# Side-chain swaps in a nanobody against gamma-glutamylcyclotransferase

The target is gamma-glutamylcyclotransferase from Comamonadaceae.

Target sequence: MPEGLQRYVFVYGTLRRSGRNDINRLEPTPQFIGMGAVRGRLYHIDWYPGLTLGSDEAVDVVGEVYAIEPALEALLDGYEGIESGLDSEYFKRDLEIDVDGRAYPCLVYEANPAFVRGKTLIGHGDWILFSSGANSIS

Starting nanobody, numbered sequentially along the chain: EVQLVESGGGQVETGGSLRLSCQASGSTSNIYGMAWFRQRPGKEREFVATIYWYASLHTYGSSVKGRFTISRDNAKSTVYLQMNSLKPEDTAVYYCYALKGKDNSWGQGTQVTVSS

Backbone model:
Amino acid sequence: MPEGLQRYVFVYGTLRRSGRNDINRLEPTPQFIGMGAVRGRLYHIDWYPGLTLGSDEAVDVVGEVYAIEPALEALLDGYEGIESGLDSEYFKRDLEIDVDGRAYPCLVYEANPAFVRGKTLIGHGDWILFSSGANSIS
Amino acid sequence: EVQLVESGGGQVETGGSLRLSCQASGSTSNIYGMAWFRQRPGKEREFVATIYWYASLHTYGSSVKGRFTISRDNAKSTVYLQMNSLKPEDTAVYYCYALKGKDNSWGQGTQVTVSS
């Protein structure tokens, strides 16, 4: 029951620790749970990435899981453009993500496929590694 | 300030094995993971493997998956790359890289040469 009321988010892009929009600088302050991965494709859109889910050409897309309060979720929804409807750049998804052997029910912001068309895949699946100047695309 | 020292490079025949080490020293408290990259002759630097402190999560480049294993000594700031079934195309300078945020924390590299 209590864990069914707790909200978690999986962040894989600019919201990650040391990212441009590091979630730890937002209020209400999130609680870091740990690192995990989702199967999918990570695209280099611009100064930010996009994750699309599914098995085709999938890699382990690395991210961080945080426990968040509802007010922070609302802020993130606005930030990701969710409130603009089905033509938004991102969509909300619910996924179970393993962190050190325990499954967490996480909110994930999946990129709209229209926004990743023609964009370069980040083959190792780690936005922070890519954006920090480790210029390996494989 | 983080200093990274690679070791374990050398020459080996096709099919052989090598174990690379990367020891971090200095201000290591902000490191949350480490990666190996390599630069083959005439090629751009490419991703090899990553390990993260906060999870049992290891990732590998497609060309090395199943042959290379990244690991960490729990008591040390040392990361290893076990390289098995080596091929001539694995010849490269291997660099370790500390995941520490915006700073680029590269080691100086260690040469691996795989002879046919």

All structures and binding effects described here are computed, and none is measured.

Design 1. The Gly101Leu variant is dropped, as it is predicted to bind worse than the starting nanobody, which is the first baseline. Binder Gly101 in CDR3 only grazes target Ser18 and Ser132, and with leucine the binder cannot be placed reliably. The loop may need the small size or flexibility of glycine.

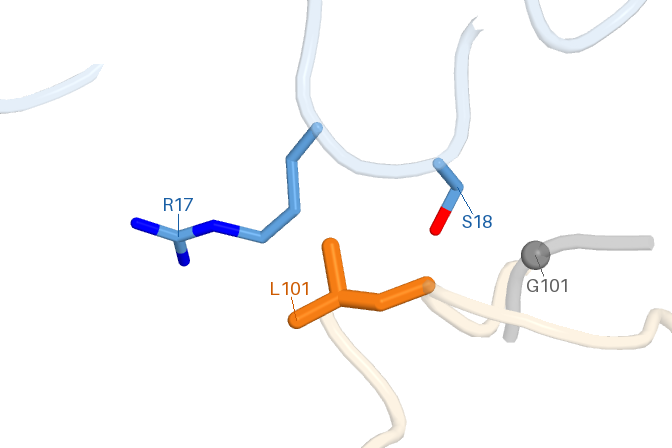
Gly101Leu laid onto the baseline pose near target Arg17 and Ser18, with the old side chain gray, the new one orange and target residues blue. Only one of the repeated predictions is pictured each time, with dashes for its possible hydrogen bonds; the text goes by what most predictions agree on, which may be fewer bonds.

Design 2. For Tyr54Asp/Leu99Phe, the predicted strength of binding shrinks. In the baseline, binder Tyr54 in CDR2 rests against target Met35, and binder Leu99 in CDR3 against target Leu129. The variant has no dependable pose. Either a charge beside methionine or a rigid ring against the target helix could be responsible.

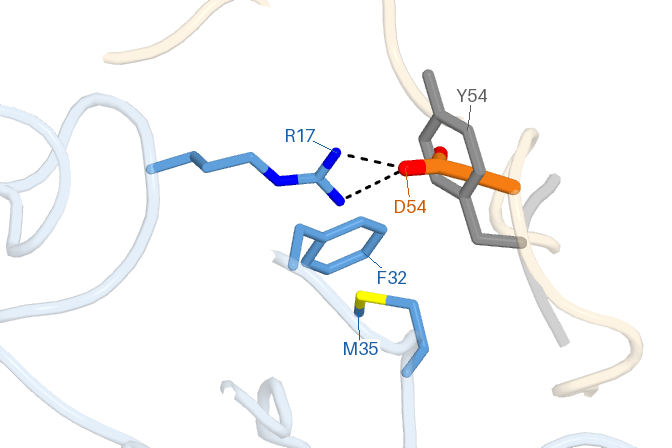
Tyr54Asp with target Arg17, Phe32 and Met35.

Design 3. Ala55Met looks like a better binder in the predictions and becomes the baseline. Binder Ala55 in CDR2 reaches only target Met35, whereas methionine also covers the target strand residues Gly36 and Val62. Binder Trp106 gains contact with target Gly133. Wider nonpolar coverage plausibly helps in this pose, although that need not mean the position requires bulk.

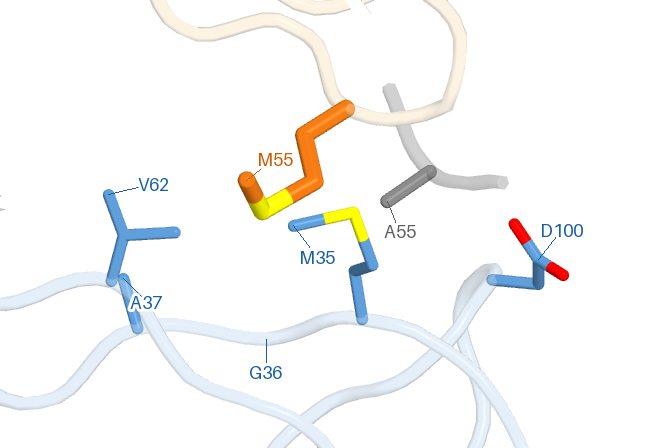
Ala55Met with target Met35, Gly36, Ala37, Val62 and Asp100.

Design 4. Gly33Thr/Ser56Thr leaves the computed strength of the interaction about the same and is not kept. Binder position 33 in CDR1 gains a glancing contact with target Leu129, while binder position 56 has no steady partner before or after. The pose shifts, so that binder Tyr32 hydrogen-bonds to target Asp126 and lies against it and Ile128. Binder Phe37 and Phe47 lose target Leu129, and binder Trp106 loses target Gly133, so gains and losses may cancel.

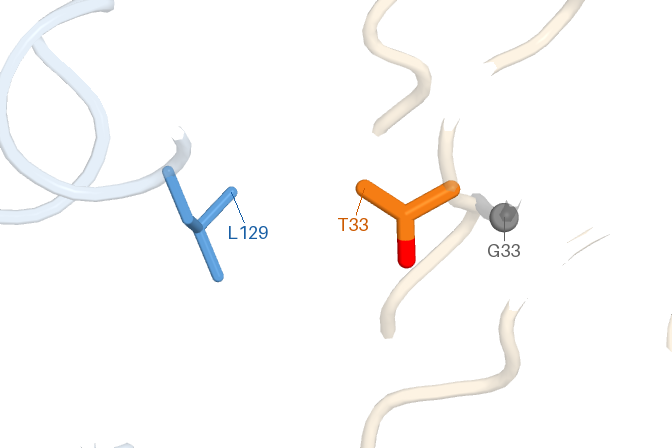
Gly33Thr with target Leu129.

Design 5. Tyr54Pro/Leu99Gln is dropped, with far worse predicted binding. In the baseline, binder Tyr54 brushes target Asp100 and binder Leu99 sits against target Leu129, but the variant has no trustworthy placement. Proline may distort CDR2, and glutamine brings a polar amide to a hydrophobic contact. The two effects cannot be separated here.

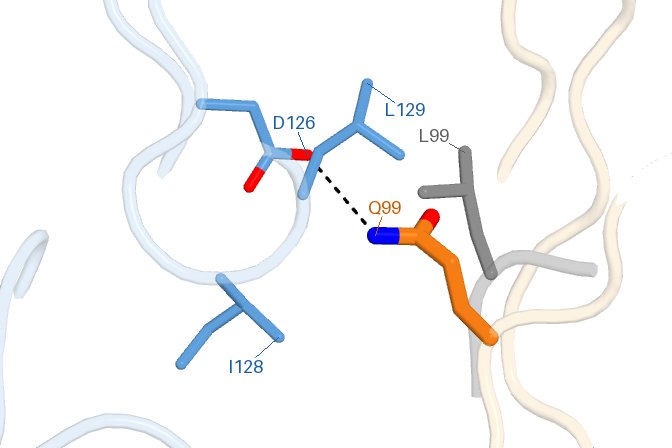
Leu99Gln with target Asp126, Ile128 and Leu129.

Design 6. For Leu57Lys, modelled binding weakens sharply. Binder Leu57 in CDR2 lies against target Asp60, yet lysine, which could in principle pair with that acid, yields no reliable pose. With target Ala37 and Val62 nearby, this site probably suits a hydrophobic side chain.

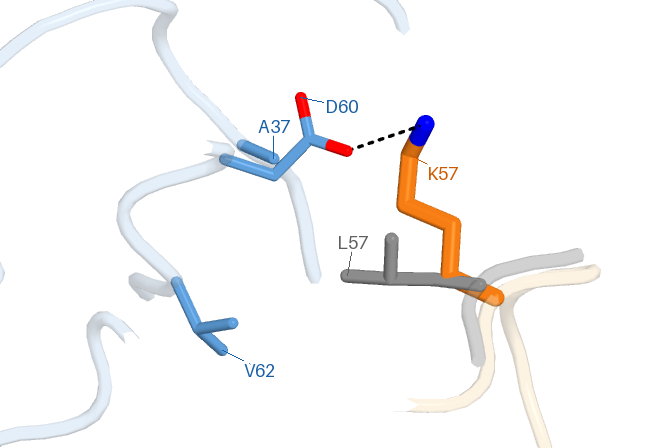
Leu57Lys with target Ala37, Asp60 and Val62.

Design 7. Ser56Thr looks neither better nor worse than the baseline in the predictions and is set aside. Neither serine nor threonine at this CDR2 position holds a steady target contact, so the added methyl group apparently has little to act on.

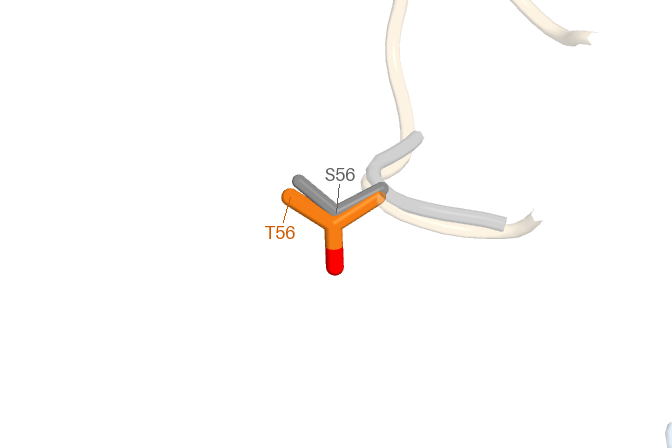
Ser56Thr, with no target residue close enough to be drawn.

Design 8. With Gly33Thr/Tyr54Gly, the predicted interaction is reinforced, and both swaps enter the baseline. Binder Thr33 lightly touches target Leu129, and binder Gly54 gives up the tyrosine's marginal contact with target Asp100. The pose shifts, and binder Tyr32 again gains target Asp126 and Ile128. Binder Phe37 and Phe47 leave target Leu129, and binder Met55 leaves target Gly36. Design 4 shows similar contact changes without benefit, so removing the ring or freeing the CDR2 backbone may matter, but neither swap is tested alone.

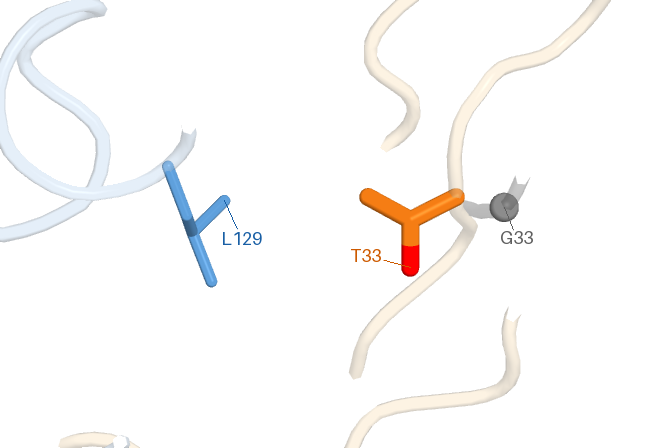
Gly33Thr with target Leu129.

Design 9. Ser56Thr on the new baseline brings no predicted gain or loss and is not kept. Binder Ser56 has no steady partner, whereas threonine hydrogen-bonds to target Asp100 through both backbone and side chain. Binder Tyr32 meanwhile loses its packing against target Asp126. The new bonds may do little more than replace bonds to water.

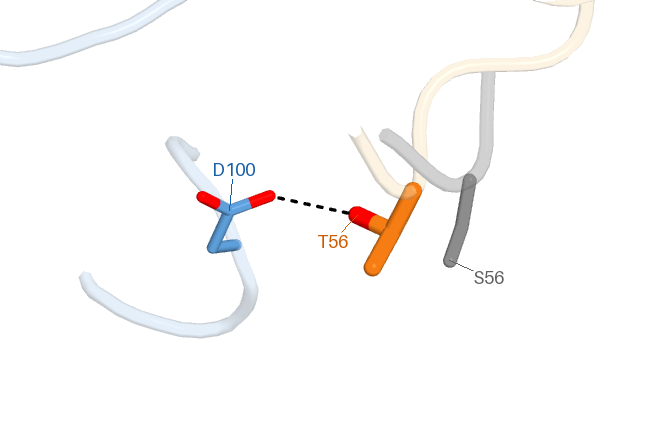
Ser56Thr with target Asp100.

Design 10. For His58Val, the computed strength of binding persists, and the baseline stands. Histidine and valine at this CDR2 position both merely skim target Asp60, which suggests a peripheral role.

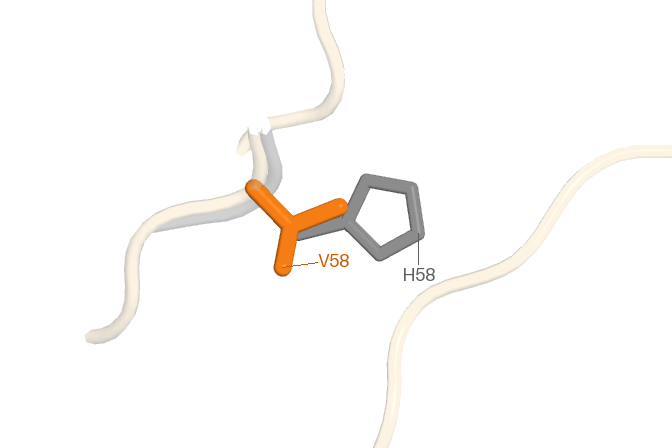
His58Val, with no target residue near enough to be drawn.

Design 11. Tyr32Lys/Tyr97Ser is predicted to be a far worse binder than the baseline. Binder Tyr32 in CDR1 hydrogen-bonds to target Arg16 and Asp126 and packs against Met35, Asp126 and Ile128. Binder Tyr97 in CDR3 covers target Leu129 and Ala134 and hydrogen-bonds to Ser132. Neither replacement keeps a steady contact, and binder Leu99 and Asn104 lose, respectively, packing and a hydrogen bond with target Ser132. This design alone cannot show which tyrosine matters more.

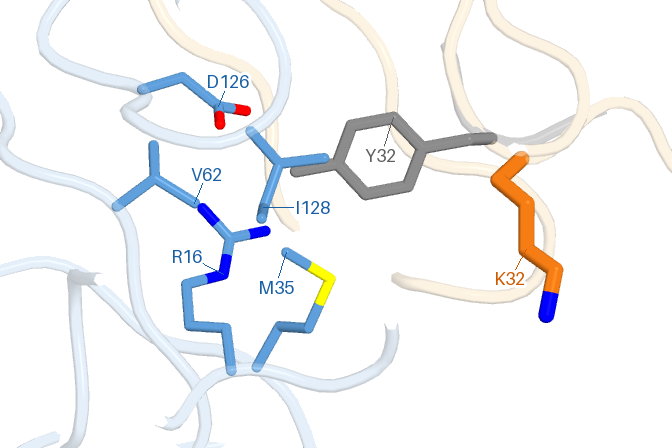
Tyr32Lys with target Arg16, Met35, Val62, Asp126 and Ile128.

Design 12. Due to Leu57Thr/Asn104Ile, the modelled interaction is undermined. Binder position 57 trades hydrophobic contact with target Val62 for packing and a hydrogen bond with Asp60. In CDR3, Ile104 lacks the amide that bonds to the backbone of target Ser132, and only grazes that residue and target Ser18. The pose shifts, and binder Tyr32 loses its hydrogen bonds while meeting target Phe32, as binder Phe37 gains target Leu129 and Gly133. Either swap could drive the decline.

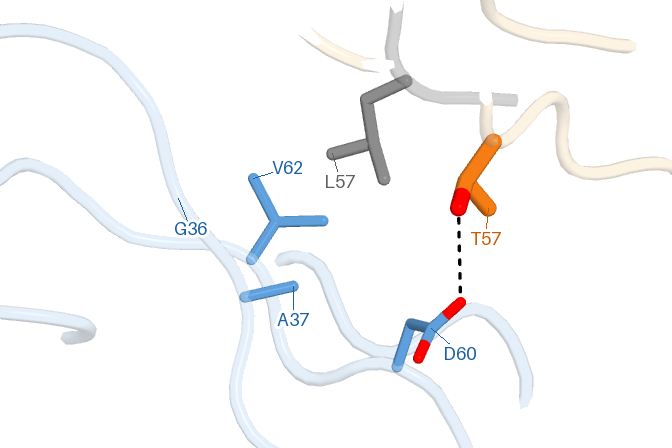
Leu57Thr with target Gly36, Ala37, Asp60 and Val62.

Design 13. Tyr52Arg/Tyr97Arg is dropped, as it is expected to bind far worse. Binder Tyr52 in CDR2 lies against target Met35, Val62 and Asp126 and hydrogen-bonds to the last, while binder Tyr97 holds target Leu129, Ser132 and Ala134. No credible pose remains, probably because charged side chains substitute poorly for rings on these partly hydrophobic surfaces.

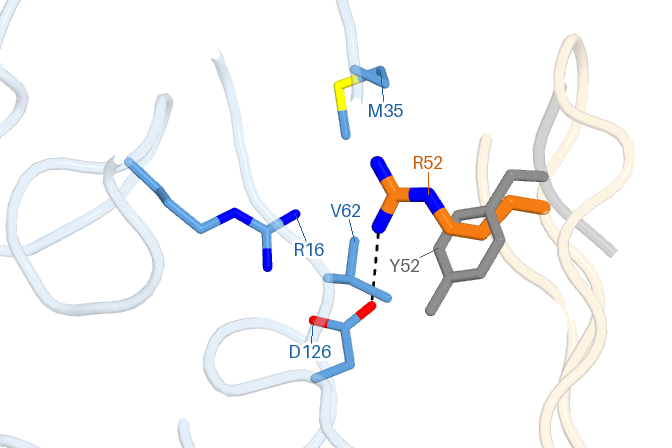
Tyr52Arg with target Arg16, Met35, Val62 and Asp126.

Design 14. For Tyr52Val/His58Asp, predicted binding falls steeply. The variant cannot be placed with confidence. Valine lacks the reach and hydroxyl with which binder Tyr52 spans target Met35, Val62 and Asp126, and binder Asp58 could repel target Asp60. The tolerance of valine at position 58 does not guarantee tolerance of an acid.

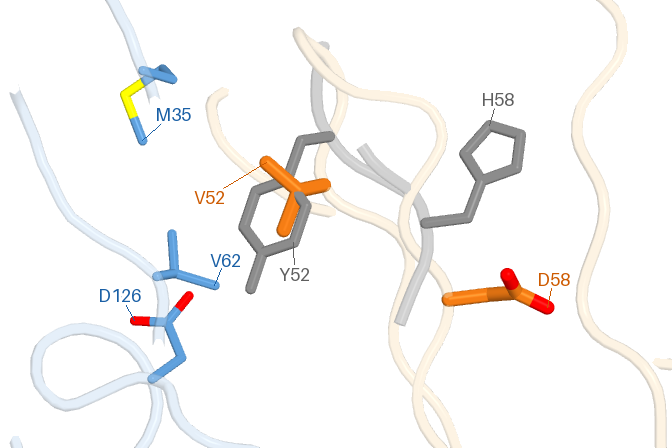
Tyr52Val/His58Asp with target Met35, Val62 and Asp126.

Design 15. Tyr32Lys alone looks about equal to the baseline in the predictions and is not carried forward. Lysine loses the tyrosine's contacts with target Arg16, Met35, Asp126 and Ile128, and binder Trp106 loses target Ala134, so the contacts do not explain the outcome. The large loss in design 11 therefore points to Tyr97Ser, alone or in combination.

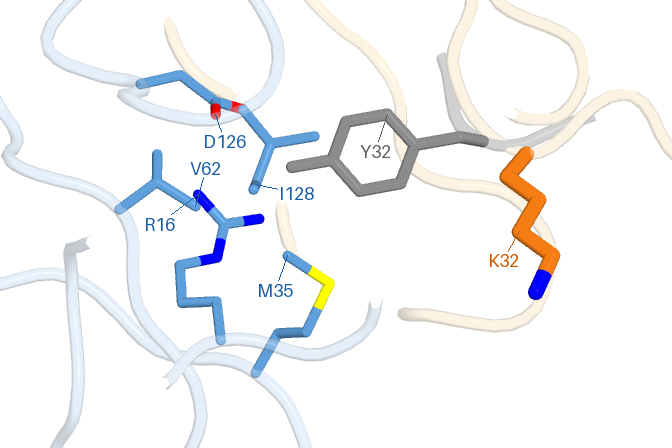
Tyr32Lys with target Arg16, Met35, Val62, Asp126 and Ile128.

Design 16. Leu99Thr undermines the computed interaction. Binder Leu99 presses against target Ser132, which the shorter threonine hardly reaches. The pose shifts, moving binder Leu57 from target Val62 to Asp60 and bringing binder Met55 onto target Gly36 and Val62. Binder Lys65 also moves away from the like charge of target Arg39, but these changes do not compensate. Leucine's size and nonpolar shape appear to suit the helix, consistent with designs 2 and 5.

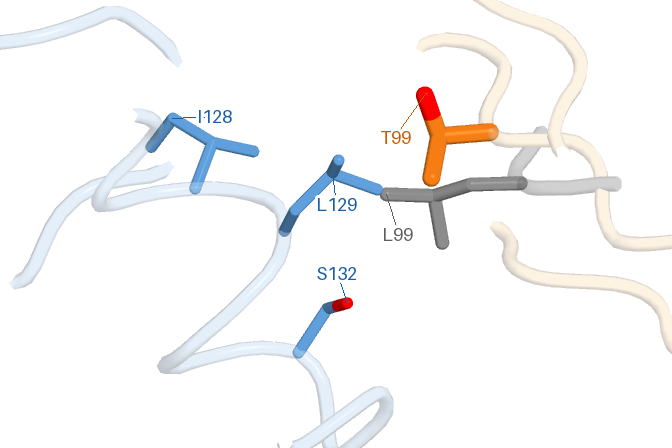
Leu99Thr with target Ile128, Leu129 and Ser132.

Design 17. Met55Ser is a keeper, predicted to bind far better, and becomes the baseline. Both residues contact only target Met35, so the contacts do not account for the gain. Methionine has by now lost the extra reach it has in design 3, and a small polar residue may fit the shifted CDR2 loop more easily beside binder Gly54.

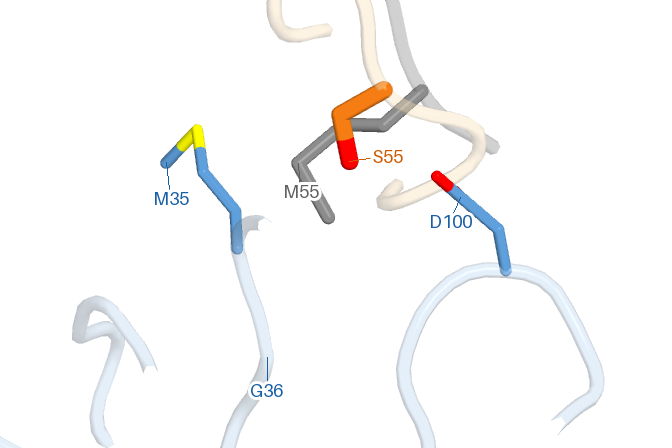
Met55Ser with target Met35, Gly36 and Asp100.

Design 18. For Tyr52Arg alone, the predicted strength of binding shrinks greatly. Binder Tyr52 bridges target Met35, Val62 and Asp126, and arginine gives no reliable pose. A possible salt bridge to the aspartate apparently cannot replace the combination of ring packing and a hydrogen bond.

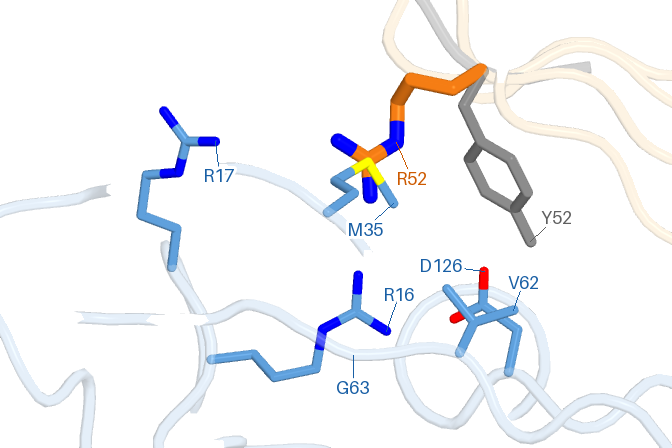
Tyr52Arg laid onto the baseline pose, with target residues including Arg16, Met35, Val62 and Asp126.

The best design overall is design 17, which carries Gly33Thr/Tyr54Gly/Ala55Ser relative to the start. It is predicted to bind far better than the starting nanobody, and its interface is modelled with confidence.

Final sequence: EVQLVESGGGQVETGGSLRLSCQASGSTSNIYTMAWFRQRPGKEREFVATIYWGSSLHTYGSSVKGRFTISRDNAKSTVYLQMNSLKPEDTAVYYCYALKGKDNSWGQGTQVTVSS

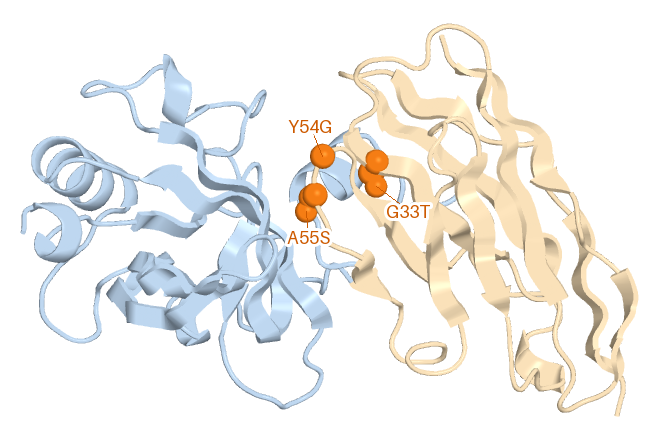
The final complex, with the target pale blue, the binder pale orange and the side chains that differ from the start as orange spheres.

The predictions favor a binder that covers two largely hydrophobic target patches, the strand surface at Met35 and Val62 and the helix at Ile128, Leu129 and Ser132. On the strands, they favor binder Tyr52, whose hydroxyl also reaches target Asp126, and hydrophobic binder Leu57. On the helix, they favor aliphatic binder Leu99 and, on less direct evidence, aromatic Tyr97. Binder Asn104 adds a hydrogen bond to the backbone of target Ser132, and the framework residues Phe37, Phe47 and Trp106 cover target His124 and Ala134, though none of these is tested alone.

Around this core, the predictions favor small binder residues at positions 54 and 55 together with Thr33, and glycine over leucine at 101. They disfavor positive charge at binder positions 52 and 57 and a polar replacement at 99. Hydrogen bonds alone are a poor guide, since gaining them at binder position 56 or losing them at 32 leaves predicted binding about the same.